Side-chain swaps in a minibinder against a terminase small subunit

The target is the terminase small subunit from Thermodesulfobacteriota.

Target sequence: MTDQTAATQGYYRHIGPPKNMKDGLCNFVQMIINAADAGNASEAMYLAVDLLDDLRNGTYDGAMGISAASAKSNLERQMEKDRAEATETARQEYIKGVQHGMEHKRREILLALGLEA

Starting binder sequence: MSEEEIEKKKEESFALQFEELLPPFEAAKEKFFADPESLSLEELREIKKEAAEALAMGRGLVFLPPGGKEDMKEMKELIKLVNEQIAKKEAQ

Every structure and binding outcome here is computed, and none has been measured.

The first mutant combines F14I and A56R. In the starting binder, F14 in helix 1 rests against target G16 and P17, while A56 in helix 2 sits against target M21, L25 and Y60. The result is a large predicted loss, and the start remains the running best. The mutant has no reliable placement on the target. A long, charged arginine probably fits poorly in the largely nonpolar space that holds alanine, although the loss of the F14 ring may also matter.

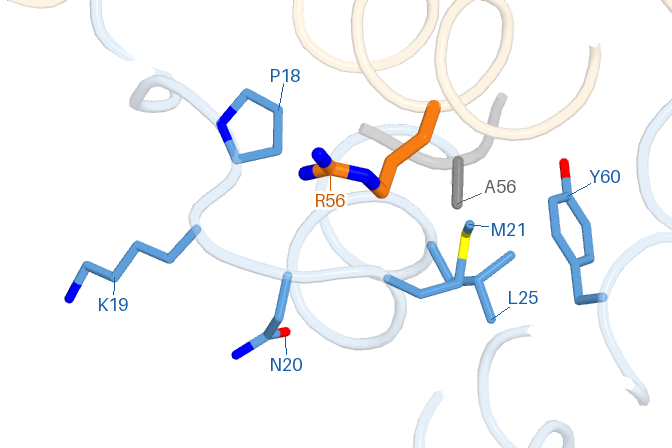
A56R is shown with target P18, K19, N20, M21, L25 and Y60, with the old side chain gray, the new one orange and the target's residues blue. Dashes in these pictures mark polar contacts in a single prediction; the text goes by what most predictions agree on, which may be fewer bonds.

The next mutant pairs K9H with E53K. Binder K9, in helix 1, has no stable contact with the target, and E53, in helix 2, lies against target M21. This mutant is superior by the score and becomes the running best, so both swaps carry forward. H9 also makes no stable contact, and K53 still touches M21. The charge reversal may suit the local electrostatics, but the contacts do not explain the gain, and neither swap can be credited separately.

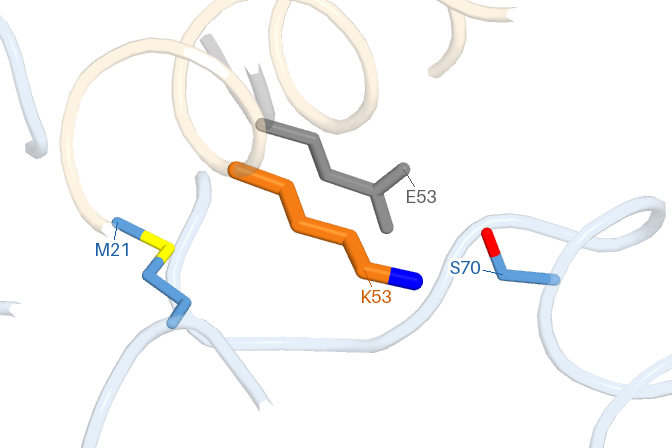
E53K is shown with target M21 and S70.

F63Y adds a hydroxyl to a ring in the binder loop after helix 2, where phenylalanine touches target Q9. The swap brings a predicted gain and joins the running best. Y63 has no persistent target contact, so the ring's contact with Q9 appears dispensable. A more polar ring may be better suited to an exposed position, though no new interaction accounts for the improvement.

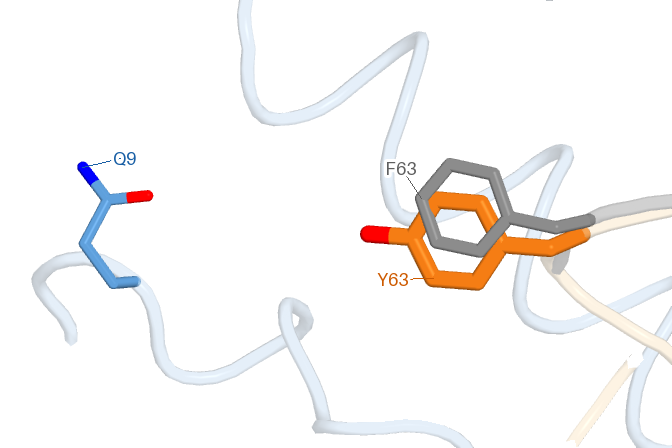
F63Y is shown with target Q9.

M57Y and I79V are tried together. Binder M57, in helix 2, lies along the target loop at P18, K19 and N20, and I79, in helix 3, meets target T59. By the score the mutant is far inferior, and both swaps are dropped. Y57 keeps the loop contacts and adds a hydrogen bond to the P18 backbone, while V79 still reaches T59. Elsewhere, binder K10 and G60 gain hydrogen bonds to the backbones of target R13 and G24, respectively, and target M21 touches binder K53 in place of A52. These contacts offer no clear reason for the loss, and they show that added hydrogen bonds need not improve a design.

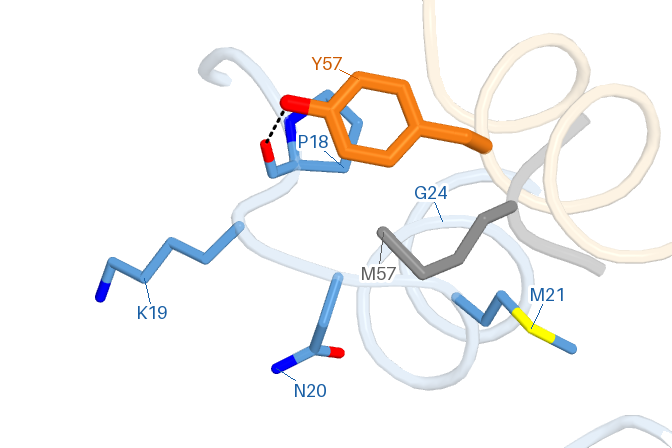
M57Y is shown with target P18, K19, N20, M21 and G24.

E26L and D71Q remove acidic side chains from binder helices 1 and 3, at positions with no regular target contact. The score is essentially unchanged, and the running best is kept. Neither L26 nor Q71 engages the target, which is consistent with both positions lying outside the interface.

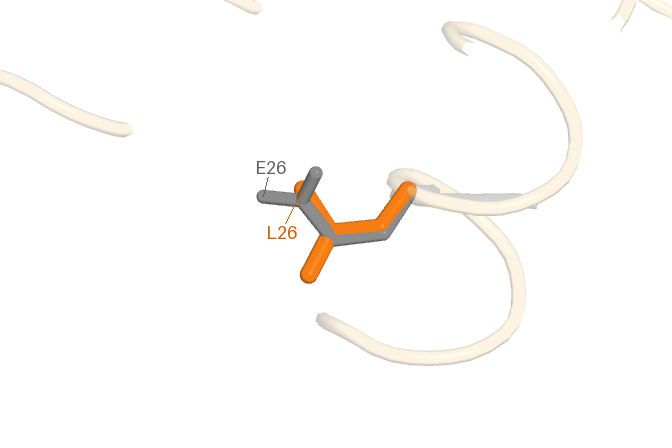
E26L is shown in an overlay of the old and new binders, with no target residue near enough to draw.

Another mutant carries G60I and I79L. Binder G60, at the end of helix 2, forms a hydrogen bond through its backbone to target N27, and binder I79 touches target T59. A large predicted loss follows, and neither swap is retained. The model cannot place this binder with confidence. Glycine allows a backbone to approach very closely, so a branched side chain at position 60 is the likelier obstacle, although the leucine's share is unknown.

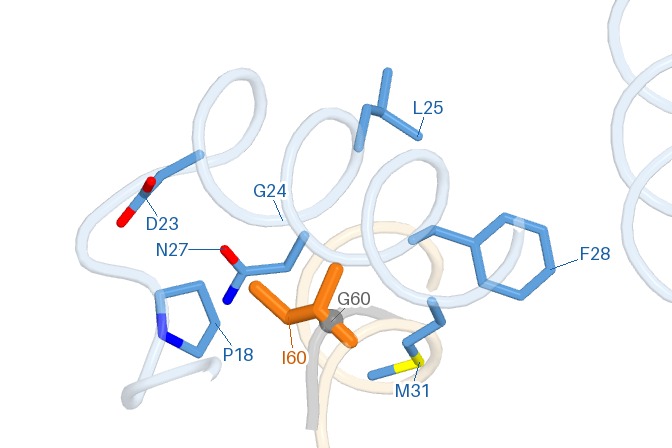
G60I is shown in an overlay with target P18, D23, G24, L25, N27, F28 and M31.

L55F and R59I both alter binder helix 2. L55 leans on target Y60, while R59 lies against target F28, forms salt bridges with target D50 and D54, and hydrogen-bonds to target Y60. The pair is far inferior to the running best by the score and is discarded. No dependable binding arrangement emerges. Isoleucine can supply nonpolar surface but neither the charge nor the hydrogen bonding of arginine, which plausibly leaves the target aspartates less well paired. The larger ring at binder position 55 may add crowding.

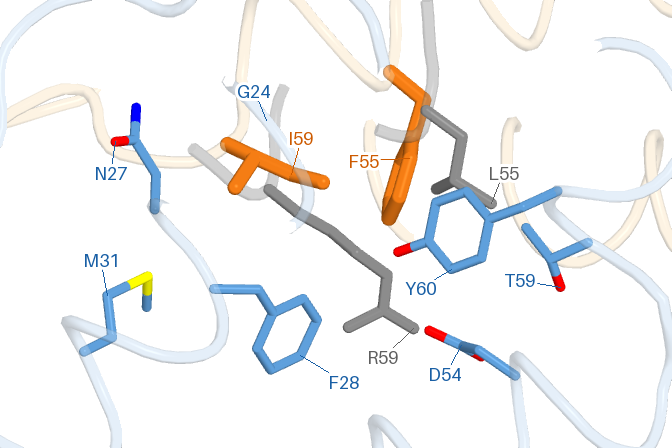
R59I and L55F are shown with target G24, N27, F28, M31, D54, T59 and Y60.

M57F is next combined with R59E. Binder M57 covers the target loop from P18 to N20, and binder R59 links target F28 and Y60 with the acidic D50 and D54. The outcome is a large predicted loss, so the running best stands. The mutant's position on the target is uncertain. Glutamate would bring a negative charge toward the target aspartates, making repulsion a likely contributor, while a rigid phenyl ring may follow the loop less well than methionine.

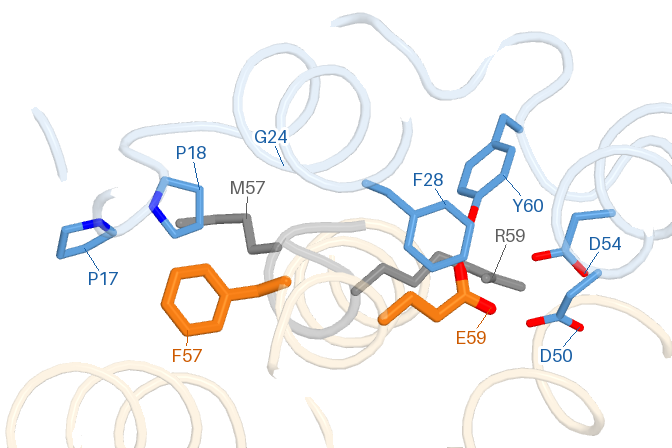
R59E and M57F are shown in an overlay with target P17, P18, G24, F28, D50, D54 and Y60.

K48V and G60D change separate parts of binder helix 2. K48 donates hydrogen bonds to the backbone of target G58 and D61 and touches target A63, while the binder G60 backbone bonds to target N27. This mutant scores as far inferior and is set aside. It yields no trustworthy complex. Either swap could be responsible: valine has no side-chain donor for the target backbone, and aspartate puts bulk and charge where there was no side chain.

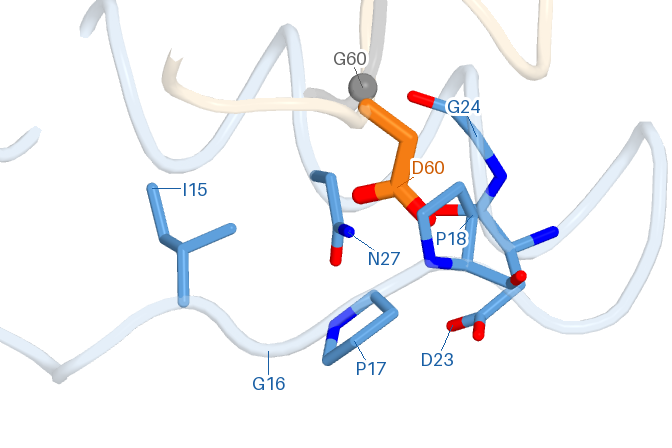
G60D is shown in an overlay with target I15, G16, P17, P18, D23, G24 and N27.

L55V and R59N shorten the binder side chains that meet target Y60, of which the arginine also contacts target F28, D50 and D54. Together they produce a large predicted loss and are not carried forward. V55 still touches Y60, and N59 preserves both the F28 contact and the hydrogen bond to Y60. The salt bridges from position 59 disappear, as does the contact between binder A52 and target M21. This suggests that packing and hydrogen bonding cannot replace the arginine's charge, though the smaller valine may contribute.

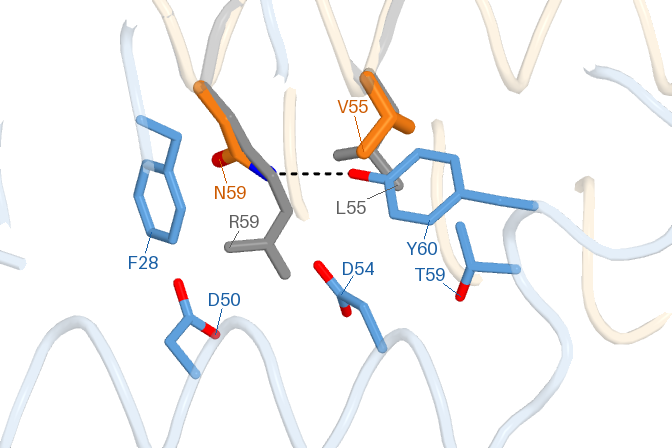
R59N and L55V are shown in an overlay with target F28, D50, D54, T59 and Y60.

In the following mutant, M57H replaces the binder methionine beside target P18, K19 and N20, and R59G replaces the arginine that contacts target F28, D50, D54 and Y60. The score places it as far inferior, leaving the running best intact. The prediction does not settle on a credible complex. Glycine removes all of the arginine's side-chain interactions and tends to destabilize a helix, and histidine is a more polar, less adaptable partner for the target loop. Both effects could be involved.

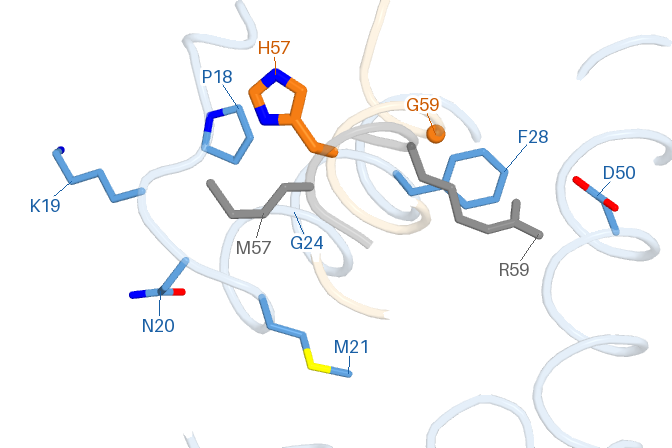
R59G and M57H are shown in an overlay with target P18, K19, N20, M21, G24, F28 and D50.

R59H and G60Q affect adjacent binder residues, the arginine paired with target D50 and D54 and the glycine whose backbone bonds to target N27. The predicted loss is large, and both swaps are rejected. No well-defined docking is obtained. Histidine is shorter than arginine and mostly uncharged at neutral pH, so it is probably a poor partner for the aspartates, while glutamine needs room that position 60 may not have.

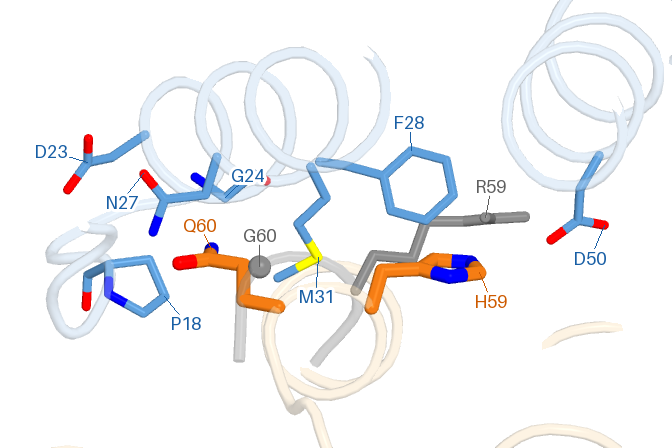
R59H and G60Q are shown in an overlay with target P18, D23, G24, N27, F28, M31 and D50.

A56I is tested with R59Y. In the running best, binder A56 nestles against target M21 and L25, and binder R59 engages target F28, D50, D54 and Y60. The mutant is far inferior by the score and goes no further. Its placement is unreliable. Tyrosine could in principle pack against an aromatic ring and donate a hydrogen bond, but it cannot form salt bridges. Isoleucine matches the nonpolar surroundings of position 56 yet may be too large for them.

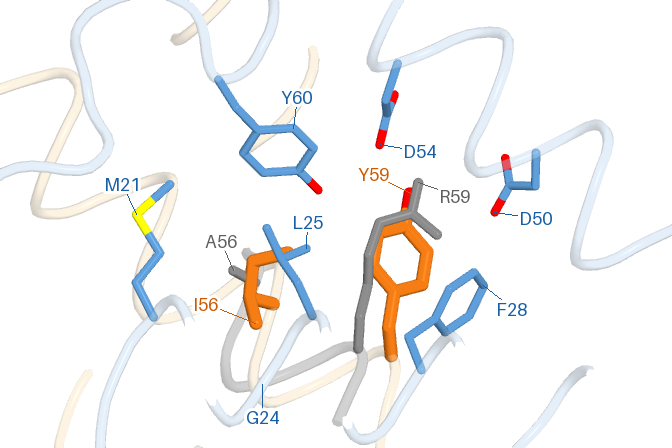
R59Y and A56I are shown in an overlay with target M21, G24, L25, F28, D50, D54 and Y60.

E30K reverses a charge in binder helix 1, at a residue that makes no lasting target contact. There is no appreciable predicted gain or loss, and the running best keeps E30. The lysine also stays clear of the target, so a more positive binder surface does not seem to help at this distance from the interface.

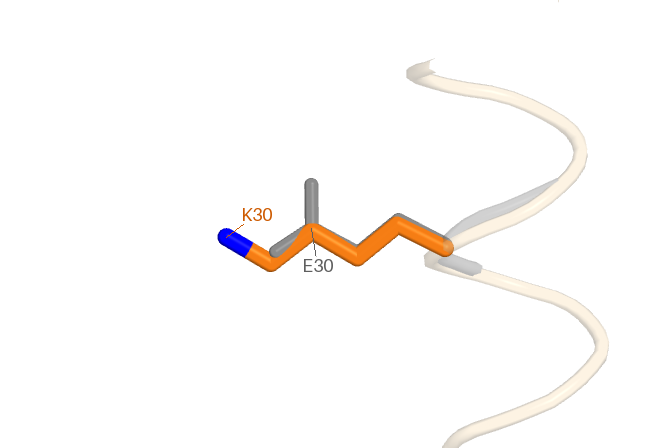
E30K is shown in an overlay of the old and new binders, with no target residue within drawing range.

A56L and M57F enlarge neighboring binder residues, the alanine against target M21 and L25 and the methionine against target P18, K19 and N20. They give a large predicted loss and are left out. The model finds no convincing fit. Both replacements are hydrophobic, and binder R59 and G60 are untouched, so shape is the likely problem. Extra bulk on this face may hold helix 2 away from the target.

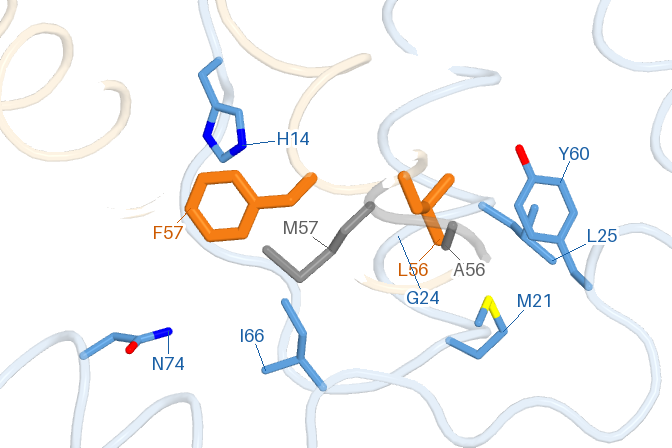
A56L and M57F are shown with target H14, M21, G24, L25, Y60, I66 and N74.

G60T is made alone, at the binder glycine whose backbone hydrogen-bonds to target N27. By the score it is far inferior, and the running best retains glycine. The complex can no longer be modelled with confidence. Here the loss belongs to a single swap, and even a modest side chain is enough to cause it. As with the mutants carrying isoleucine, aspartate or glutamine here, the likely explanation is a need for close approach or for a backbone conformation that favors glycine.

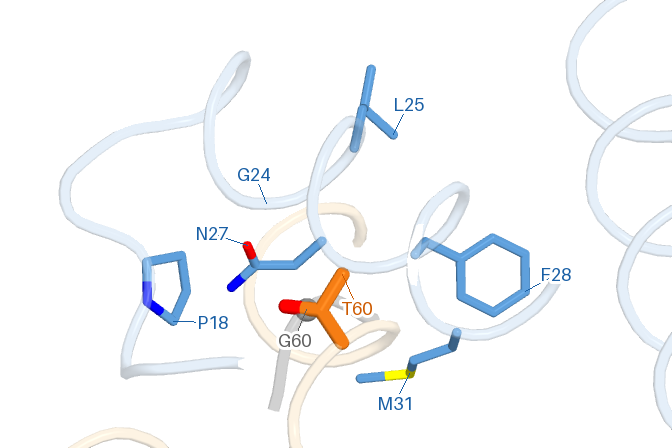
G60T is shown in an overlay with target P18, G24, L25, N27, F28 and M31.

Q17F is paired with L61I. Binder Q17, in helix 1, touches target P17, and binder L61, in the loop after helix 2, touches target P18. The pair delivers a predicted gain, and both swaps enter the running best. F17 has no consistent target contact, whereas I61 maintains the contact with P18. Binder H9 now hydrogen-bonds to the backbone of target I15 and rests on target P17, and binder L16 reaches target P18, while binder A52 leaves target M21. The benefit may therefore be indirect, with helix 1 settling better against the proline-containing loop, but the roles of the two swaps are not separated.

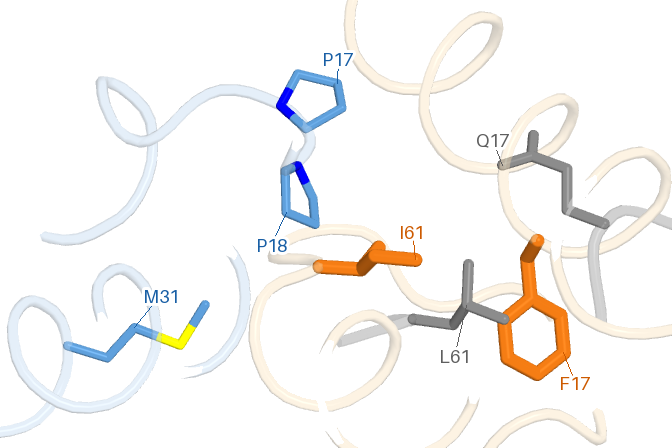
L61I and Q17F are shown with target P17, P18 and M31.

M57I changes only the binder methionine that spans target P18, K19 and N20. It is inferior by the score, a clear loss though not a large one, and methionine stays. I57 touches N20 but no longer P18 or K19, and a new contact between binder R59 and target L51 does not compensate. The long, flexible methionine probably follows the loop better than a short, branched side chain. A preference for that shape would also fit the losses in mutants with rings at this position.

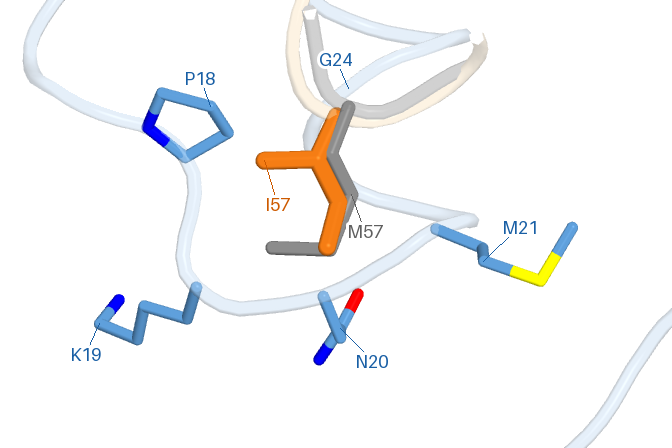
M57I is shown with target P18, K19, N20, M21 and G24.

K48R is combined with K69H. Binder K48 bonds to the backbone of target G58 and D61 and touches target A63, while binder K69, in helix 3, touches target D3. The mutant shows a large predicted loss and is not adopted. R48 contacts D61 and keeps the backbone bond there but loses G58 and A63, and H69 has no stable target partner. Binder E46 also loses target S67 and A68, and binder K49 loses target A63. Arginine's broader tip may fit this loop poorly despite its conserved charge, although the swap at position 69 could share responsibility.

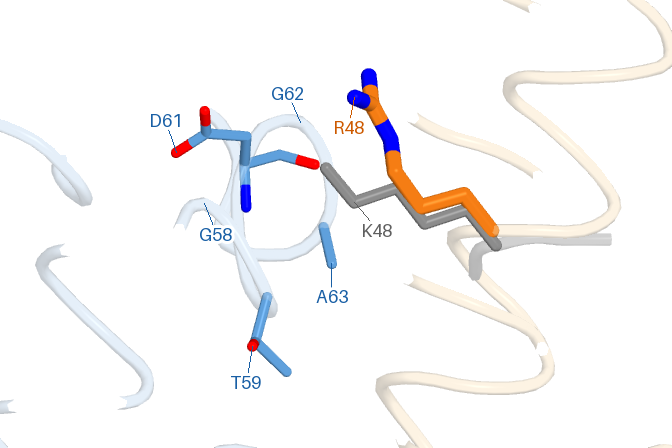
K48R is shown with target G58, T59, D61, G62 and A63.

The best design overall carries K9H, Q17F, E53K, L61I and F63Y. It represents a large predicted gain over the start, and its interface is modelled with confidence.

Final binder sequence: MSEEEIEKHKEESFALFFEELLPPFEAAKEKFFADPESLSLEELREIKKEAAKALAMGRGIVYLPPGGKEDMKEMKELIKLVNEQIAKKEAQ

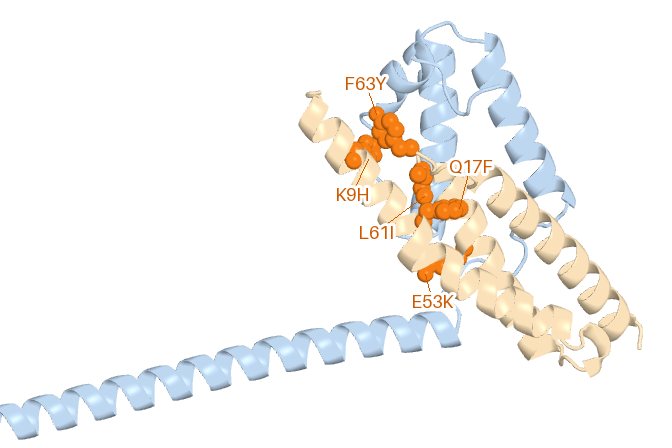
The whole final complex is shown with the target pale blue, the binder pale orange and the side chains that differ from the start as orange spheres.

The predictions favor a binder that preserves the close-fitting face of helix 2. The firmest evidence, from single swaps, supports glycine at position 60, beside target N27, and flexible methionine at 57, along target P18 to N20. Paired swaps point to small alanine at 56, against target M21, L25 and Y60, and to arginine at 59, which combines packing on target F28, a hydrogen bond to target Y60 and salt bridges with target D50 and D54. They also suggest keeping lysine at 48 for the backbone of target G58 and D61, and, less clearly, L55 and I79 for target Y60 and T59.

Around this core, the modelled interface uses binder K76 as another partner for target D50 and D54, binder V62 against target Y12, I15 and M31, and binder H9, L16 and I61 along the target loop from I15 to P18. Binder E46, K49 and E50 meet the target stretch from A63 to S70. The predicted gains arise at the margins of the interface, while the tested swaps at positions 26, 30 and 71 make little difference. The predictions argue against any side chain at binder position 60, added bulk at 56, branching or rings at 57, and removal or reversal of the positive charge at 59.